Student: Which surface of the target does the binder cover?

Tutor: The target is an AsnC family transcriptional regulator from Kiloniellaceae. The binder covers one of its helices and the neighbouring strand and loops, a patch mixing hydrophobic side chains with glutamates. All structures and binding effects here are computed, not measured.

Student: The target sequence is: MDDIDKRIINALQRDGRLSYRALAAIVGLSTPAVSERVRRLEDLGIIQGYTVQIDRRKLGWSLTAFVRLICPQDHYQAVYRLARDQREILECHHVTGEDCFVIKLMARDVAHLEQVIERFHGIGRSISSLVLSTAQEDKPVSPV

The starting design, a 79-residue minibinder, is: KRSRIIIILLQAQDQMRRLAKRLRHLRRRLRRVRRGRGKGGGRRRREEEESLKYIIEVFEEMATTLTETIASATAILLE

Modelled complex:
Amino acid sequence: MDDIDKRIINALQRDGRLSYRALAAIVGLSTPAVSERVRRLEDLGIIQGYTVQIDRRKLGWSLTAFVRLICPQDHYQAVYRLARDQREILECHHVTGEDCFVIKLMARDVAHLEQVIERFHGIGRSISSLVLSTAQEDKPVSPV
Amino acid sequence: KRSRIIIILLQAQDQMRRLAKRLRHLRRRLRRVRRGRGKGGGRRRREEEESLKYIIEVFEEMATTLTETIASATAILLE
Repeated sequence: MDDIDKRIINALQRDGRLSYRALAAIVGLSTPAVSERVRRLEDLGIIQGYTVQIDRRKLGWSLTAFVRLICPQDHYQAVYRLARDQREILECHHVTGEDCFVIKLMARDVAHLEQVIERFHGIGRSISSLVLSTAQEDKPVSPV
Repeated sequence: KRSRIIIILLQAQDQMRRLAKRLRHLRRRLRRVRRGRGKGGGRRRREEEESLKYIIEVFEEMATTLTETIASATAILLE
């Protein structure tokens, strides 16, 4: 990956709606040259897709919580199914340590949070932390 | 600025108020389920009791950490 590829990636992370023409102007290439580089970065899987950032609170999701879930290995598939199927589960990470998952989830309110937490009963022990504020998320990733 | 600490305090107080209200509801429901024990449907009633205990434990821990956050933020603002 060269410096031009890195500049393309940085620009697209700040504004994924950039046209190839605008992107070419930013990095100092012709439009066909930028198009070829972006296509290659997509083919390599470096660019995995394009999306939008959403303010969940403005959509009615007033709460965000992190859950540590401790469960035995024969319950891992149940955790994976919950993470896939439940719209409230935003992220699910299997982390090092004693059979532990770190789960980021959202809820409309405390009554809804109760319902979401109940879904972990029978799967494992859970410890939940409510998010009071978020200083930073979805930061652009710089190539090494 | 102290504005970030004020925002945290207001959020924690609001969440604590809502959590406390839900905890009172859950505790009342647990007492009702326990009083009804032995009236039939014992497996379903035991499962409801265990689910309520699970949720209450999680919420009580969250209430404890919210109380600590409120106390810490309040102390900083009074300095």

Round 1 makes Q15N, R18Y, S51A and Y54A. Q15 rests on target L130, R18 grazes V110, and S51 hydrogen-bonds to E118. Y54 lies against target I117, F120 and H121, hydrogen-bonding to S126 and the G124 backbone. Is the effect positive, negative or null?

Tutor: Strongly negative in the prediction, with no reliable binding arrangement. Alanine can replace neither the tyrosine's ring nor its hydroxyl, a likely cause, though four substitutions share the blame.

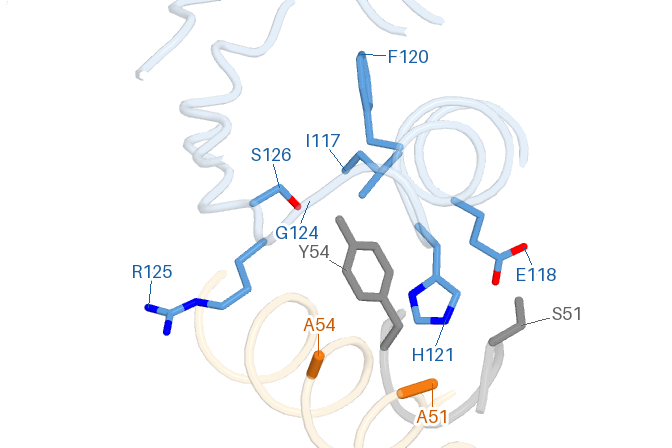
Y54A and S51A near target E118, F120, H121 and S126, with old side chains gray, new ones orange and target residues blue. The close-ups each come from a single predicted structure, whose polar contacts are dashed; only those that persist from model to model count as bonds in the text.

Student: Round 2 tries R22E and L66F. R22 contacts target V110 and A111 and forms a salt bridge with E114; L66 brushes L130 and L132. Is binding preserved, improved or reduced?

Tutor: Predicted binding is greatly reduced, and the binder's placement becomes uncertain. A glutamate facing target E114 probably turns attraction into repulsion, although the larger F66 may contribute.

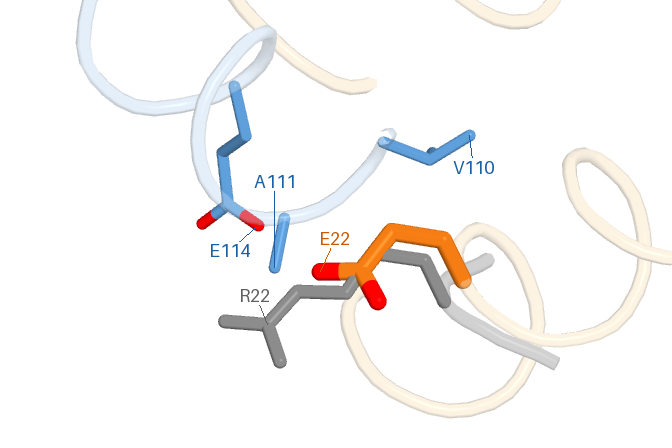
R22E beside target V110, A111 and E114.

Student: Round 3 makes A12F and M62Y. A12 sits against target L132, and M62 against S128 and L130. Any binding penalty?

Tutor: Yes, a large predicted one, with no dependable pose. Rigid rings may not fit where a methyl group and a flexible methionine meet the target.

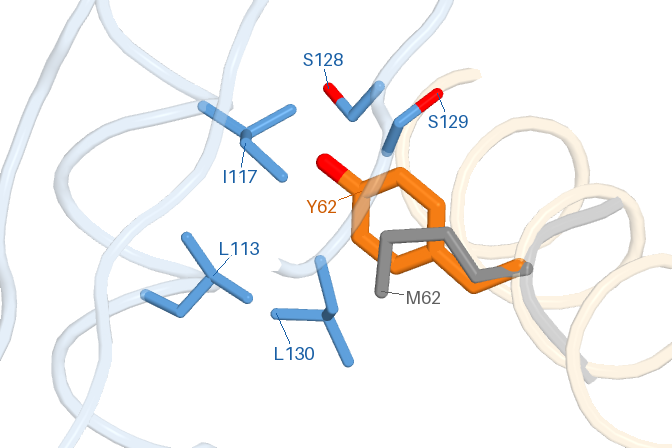
M62Y overlaid on the earlier pose, near target L113, S128 and L130.

Student: Round 4 pairs R22E, at the salt bridge to target E114, with V58S, where valine contacts target I117. How does affinity respond?

Tutor: Predicted affinity falls steeply, and no clear pose emerges. Charge repulsion is again plausible, but serine also offers target I117 little hydrophobic surface, so neither substitution is isolated.

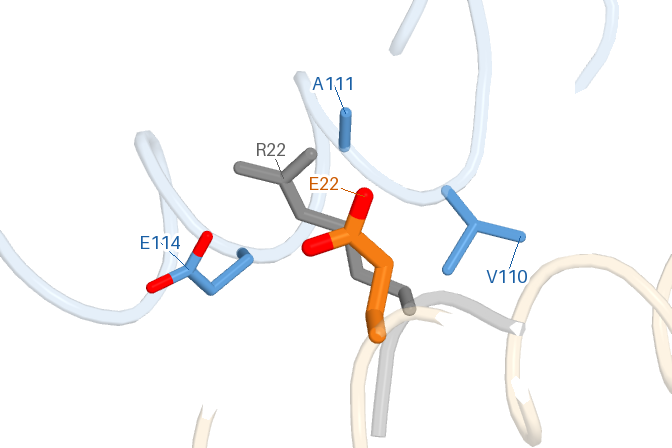
R22E with target V110, A111 and E114.

Student: Round 5 brings A12I and F59W. A12 meets target L132, while F59 lies across V110, E114 and I117. Positive, negative or null?

Tutor: Strongly negative, the prediction says, with no settled placement. Both positions stay hydrophobic but grow, so crowding is a reasonable guess.

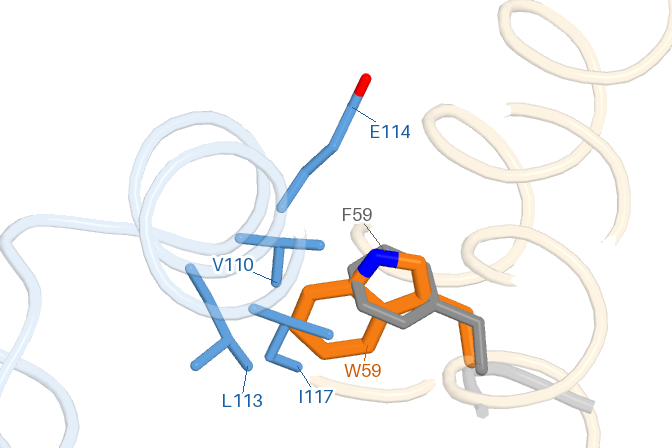
F59W overlaid on the earlier pose, by target V110, L113, E114 and I117.

Student: Round 6 makes I8Y, Q11K, R22K and L26H. I8 grazes target L132 and S133, and Q11 grazes L132. R22 pairs with target E114, which L26 also touches. Is binding preserved, improved or reduced?

Tutor: Much reduced in the model, which finds no trustworthy pose. Lysine keeps the positive charge at 22, so that charge alone cannot rescue this combination. The culprit is unclear.

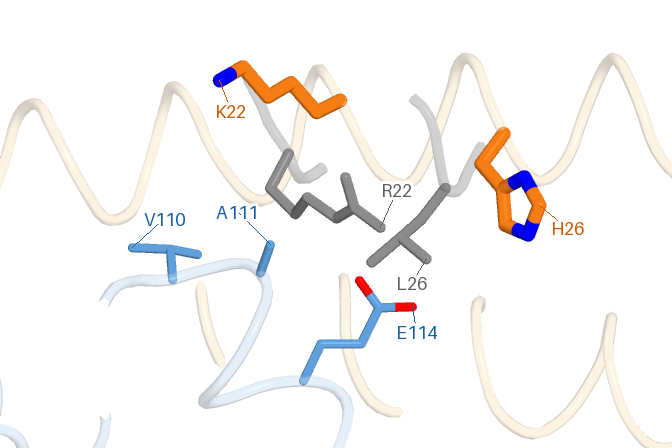
R22K and L26H overlaid on the earlier pose, near target V110, A111 and E114.

Student: Round 7 tries R18A and S51R. R18 only skims target V110, and S51 hydrogen-bonds to E118. Any penalty?

Tutor: None; it's a predicted gain, and this becomes the best design so far. R51 forms a salt bridge with target E118 and lies against H121, while A18 settles on V110. Binder I55 picks up target I117 as F59 loses it. Arginine's reach and charge plausibly suit the glutamate, though R18A may help too.

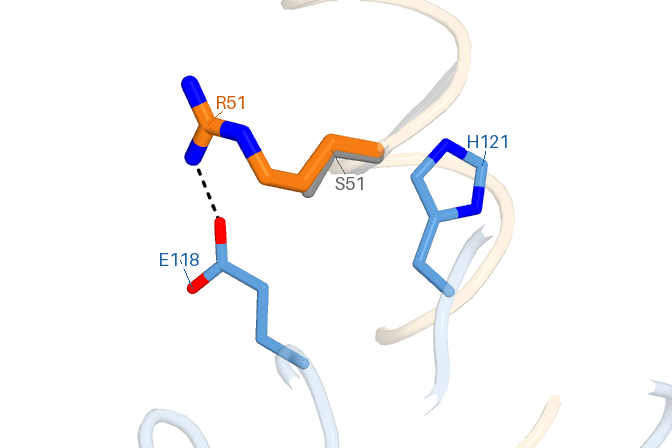
S51R beside target E118 and H121.

Student: On that design, round 8 makes A12E, E50D, R51K and I55V. A12 contacts target L132, E50 brushes H121, R51 pairs with E118, and I55 covers E114, I117 and E118. What happens to affinity?

Tutor: It drops sharply in the prediction. K51 still touches target E118 and H121 but forms no salt bridge, V55 misses I117, and E12 puts a charge against hydrophobic L132. Binder A18 and M62 also lose contacts. Any of these could outweigh the packing gained by binder Y54, F59 and L66.

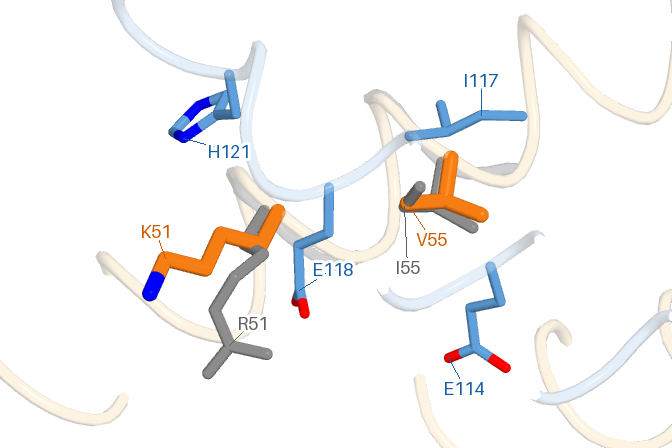
I55V and R51K near target E114, I117, E118 and H121.

Student: Round 9 makes L19M and E50Y, where the old residues lightly touch target V110 and H121 respectively. Positive, negative or null?

Tutor: Negative, as predicted against the best design so far. M19 only grazes target V110 and L130, and Y50 only grazes H121. Binder F59 loses target L113 and M62 loses L130, so the substitutions may disturb neighbouring packing while adding little.

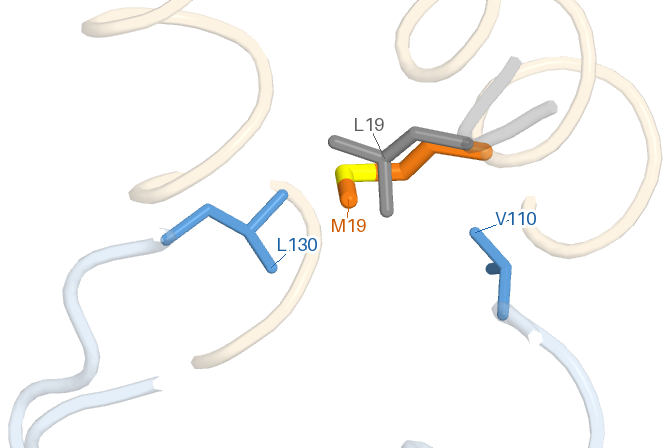
L19M near target V110 and L130.

Student: Round 10 combines Q11N, R22Y, Y54K and M62I. Q11 now rests on target L132, R22 pairs with E114, Y54 binds around F120 and S126, and M62 contacts S128 and L130. Is binding preserved, improved or reduced?

Tutor: Heavily reduced in the prediction, with no convincing pose. Lysine cannot reproduce the ring and hydroxyl of Y54, which may matter, but several contacts change at once.

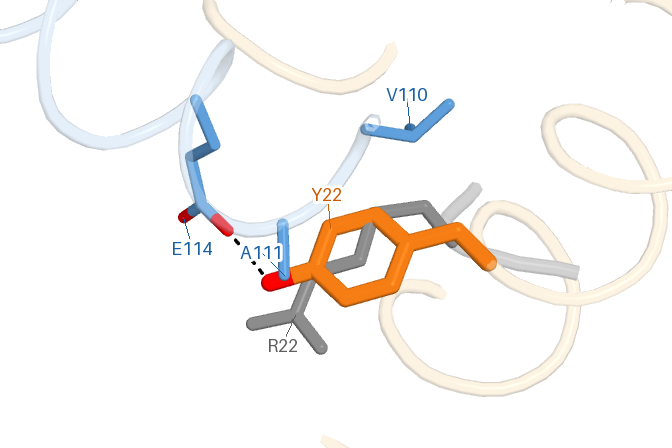
R22Y beside target V110, A111 and E114.

Student: Round 11 tries M16L and R22H. M16 has no stable contact with the target; R22 touches target V110 and A111 and makes the E114 salt bridge. Any penalty?

Tutor: None; predicted binding improves, and both substitutions carry forward. H22 keeps target V110 and A111 and hydrogen-bonds to E114, so the salt bridge is dispensable. Binder F59 regains target I117, while I55 loses it and A18 loses V110. The compact histidine may fit better, or L16, still without steady target contact, may stabilize its helix.

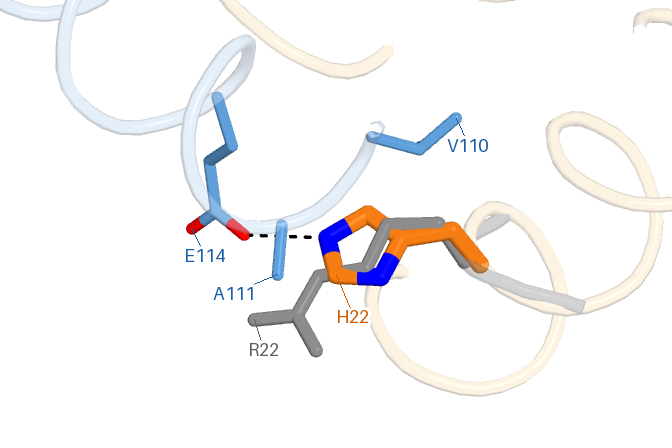
R22H with target V110, A111 and E114.

Student: Round 12 makes L26F, I55V, V58M and F59Q. L26 touches target E114, I55 touches E114 and E118, V58 meets I117, and F59 spans V110, L113, E114 and I117. How does affinity respond?

Tutor: Predicted affinity decreases greatly, and the pose is unresolved. Polar glutamine is probably a poor replacement for the central phenylalanine, and the other three reshape the packing around it.

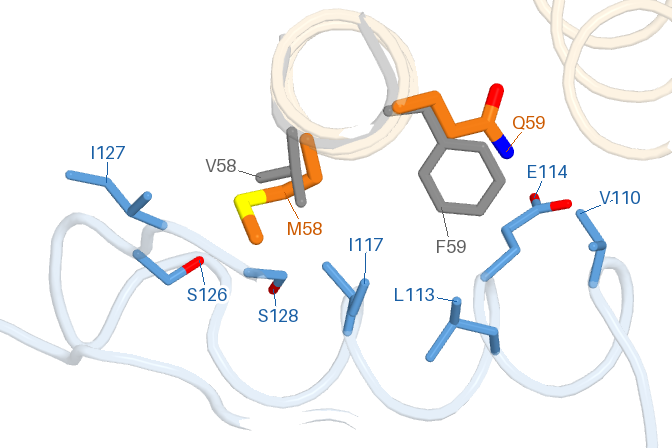
F59Q and V58M overlaid on the earlier pose, near target V110, L113, E114 and I117.

Student: Round 13 makes Y54T and M62Q. Y54 contacts target F120 and H121 and hydrogen-bonds to G124 and S126; M62 lies on L113, S128 and L130. Positive, negative or null?

Tutor: Strongly negative in the model. T54 has no lasting target contact, and binder L26, I55 and V58 each lose one, although Q15 and I55 find new partners. Q62 hydrogen-bonds to the backbone of target S128 and L130, but those bonds apparently cannot repay the loss of the tyrosine and the hydrophobic packing.

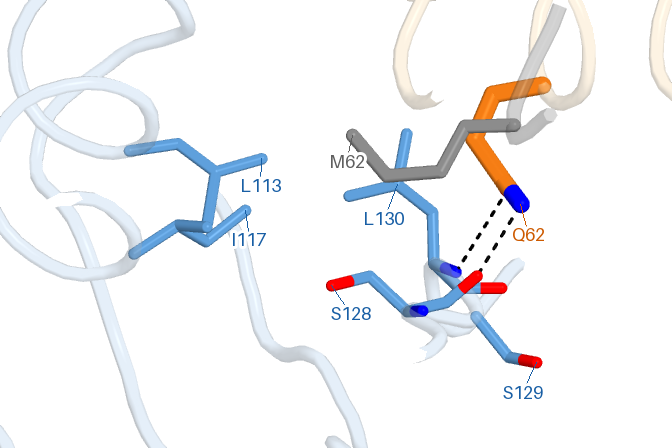
M62Q near target L113, S128 and L130.

Student: Round 14 brings Q15L, A18R, L19I and E50Q. Q15 contacts target L130 and hydrogen-bonds to the V131 backbone. A18 skims target V110, L19 rests on it, and E50 brushes H121. Is binding preserved, improved or reduced?

Tutor: Improved in the prediction, making this the best design so far. L15 keeps target L130 without the hydrogen bond, and I19 reaches both V110 and L130. R18 and Q50 touch the target only lightly. Binder H22 adds packing against target E114, while F59 loses L113. Better hydrophobic cover of target L130 is a plausible reason, though no substitution is tested alone.

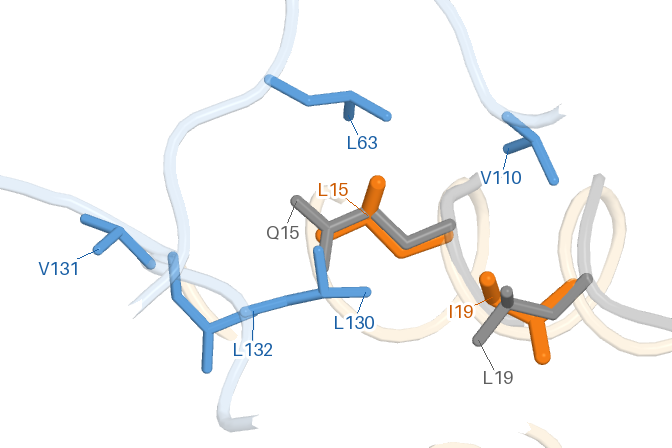
Q15L and L19I near target V110, L130 and V131.

Student: Round 15 makes R18N, I19D, E47Q and R51V. R18 grazes target S62, L63, D109 and V110; I19 covers V110 and L130; R51 pairs with E118. E47 has no regular target contact. Any penalty?

Tutor: Yes, a severe predicted penalty, with no credible pose. Aspartate brings charge to a hydrophobic patch, and valine cannot form the salt bridge. Either could explain it.

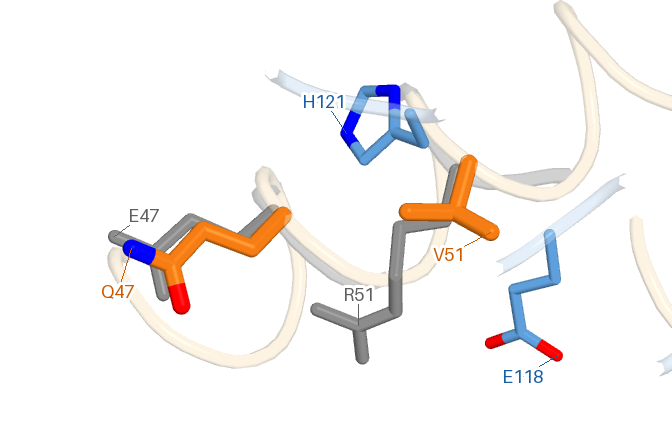
R51V and E47Q overlaid on the earlier pose, with target E118 and H121.

Student: Round 16 tries A12I, R18W, L26E and V58Q. A12 meets target L132, R18 skims the area around V110, L26 touches E114, and V58 contacts I117. What happens to affinity?

Tutor: It is predicted to fall steeply, leaving the placement uncertain. E26 may repel target E114, Q58 is polar beside I117, and I12 and W18 add bulk.

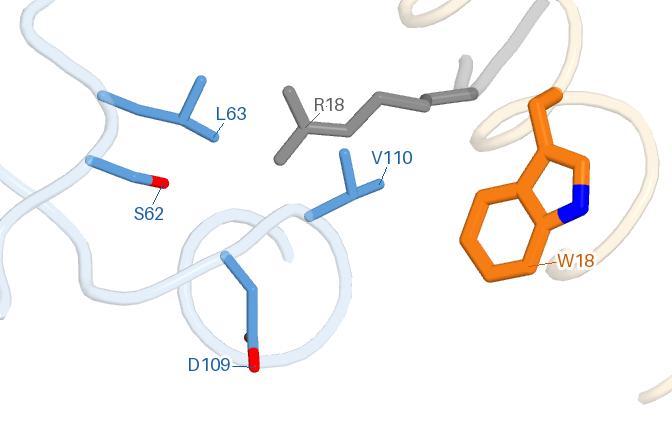
R18W overlaid on the earlier pose, near target S62, L63, D109 and V110.

Student: Which design comes out best overall?

Tutor: The one from round 14, with a confidently modelled interface and far better predicted binding than the start. It carries Q15L, M16L, L19I, R22H, E50Q and S51R, with arginine restored at 18.

Its sequence is: KRSRIIIILLQAQDLLRRIAKHLRHLRRRLRRVRRGRGKGGGRRRREEEQRLKYIIEVFEEMATTLTETIASATAILLE

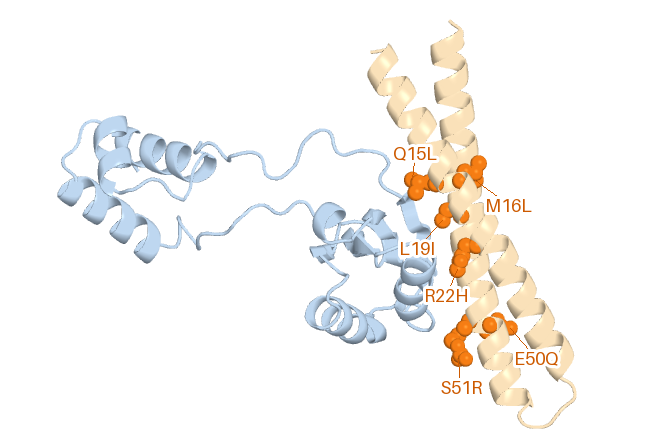
The whole final complex, with the target pale blue, the binder pale orange and side chains that differ from the start as orange spheres.

Student: So what does this target want from a binder?

Tutor: The predictions favor a hydrophobic centre, with binder L15, I19, V58, F59 and M62 covering target V110, L113, I117 and L130, and a small A12 against L132. They favor tyrosine at binder position 54, where its ring meets target F120 and H121 and it hydrogen-bonds to G124 and S126.

The target's glutamates appear to want hydrogen-bond donors or positive charge. Binder H22 and R29 engage target E114, and R51 engages E118, with L26 and I55 packing alongside.

Most substitutions come in groups, so individual preferences are inferences. Still, the predictions favor avoiding acidic side chains near target E114, polar or charged ones on the hydrophobic patch, extra bulk at binder positions 12 and 59, and replacement of Y54.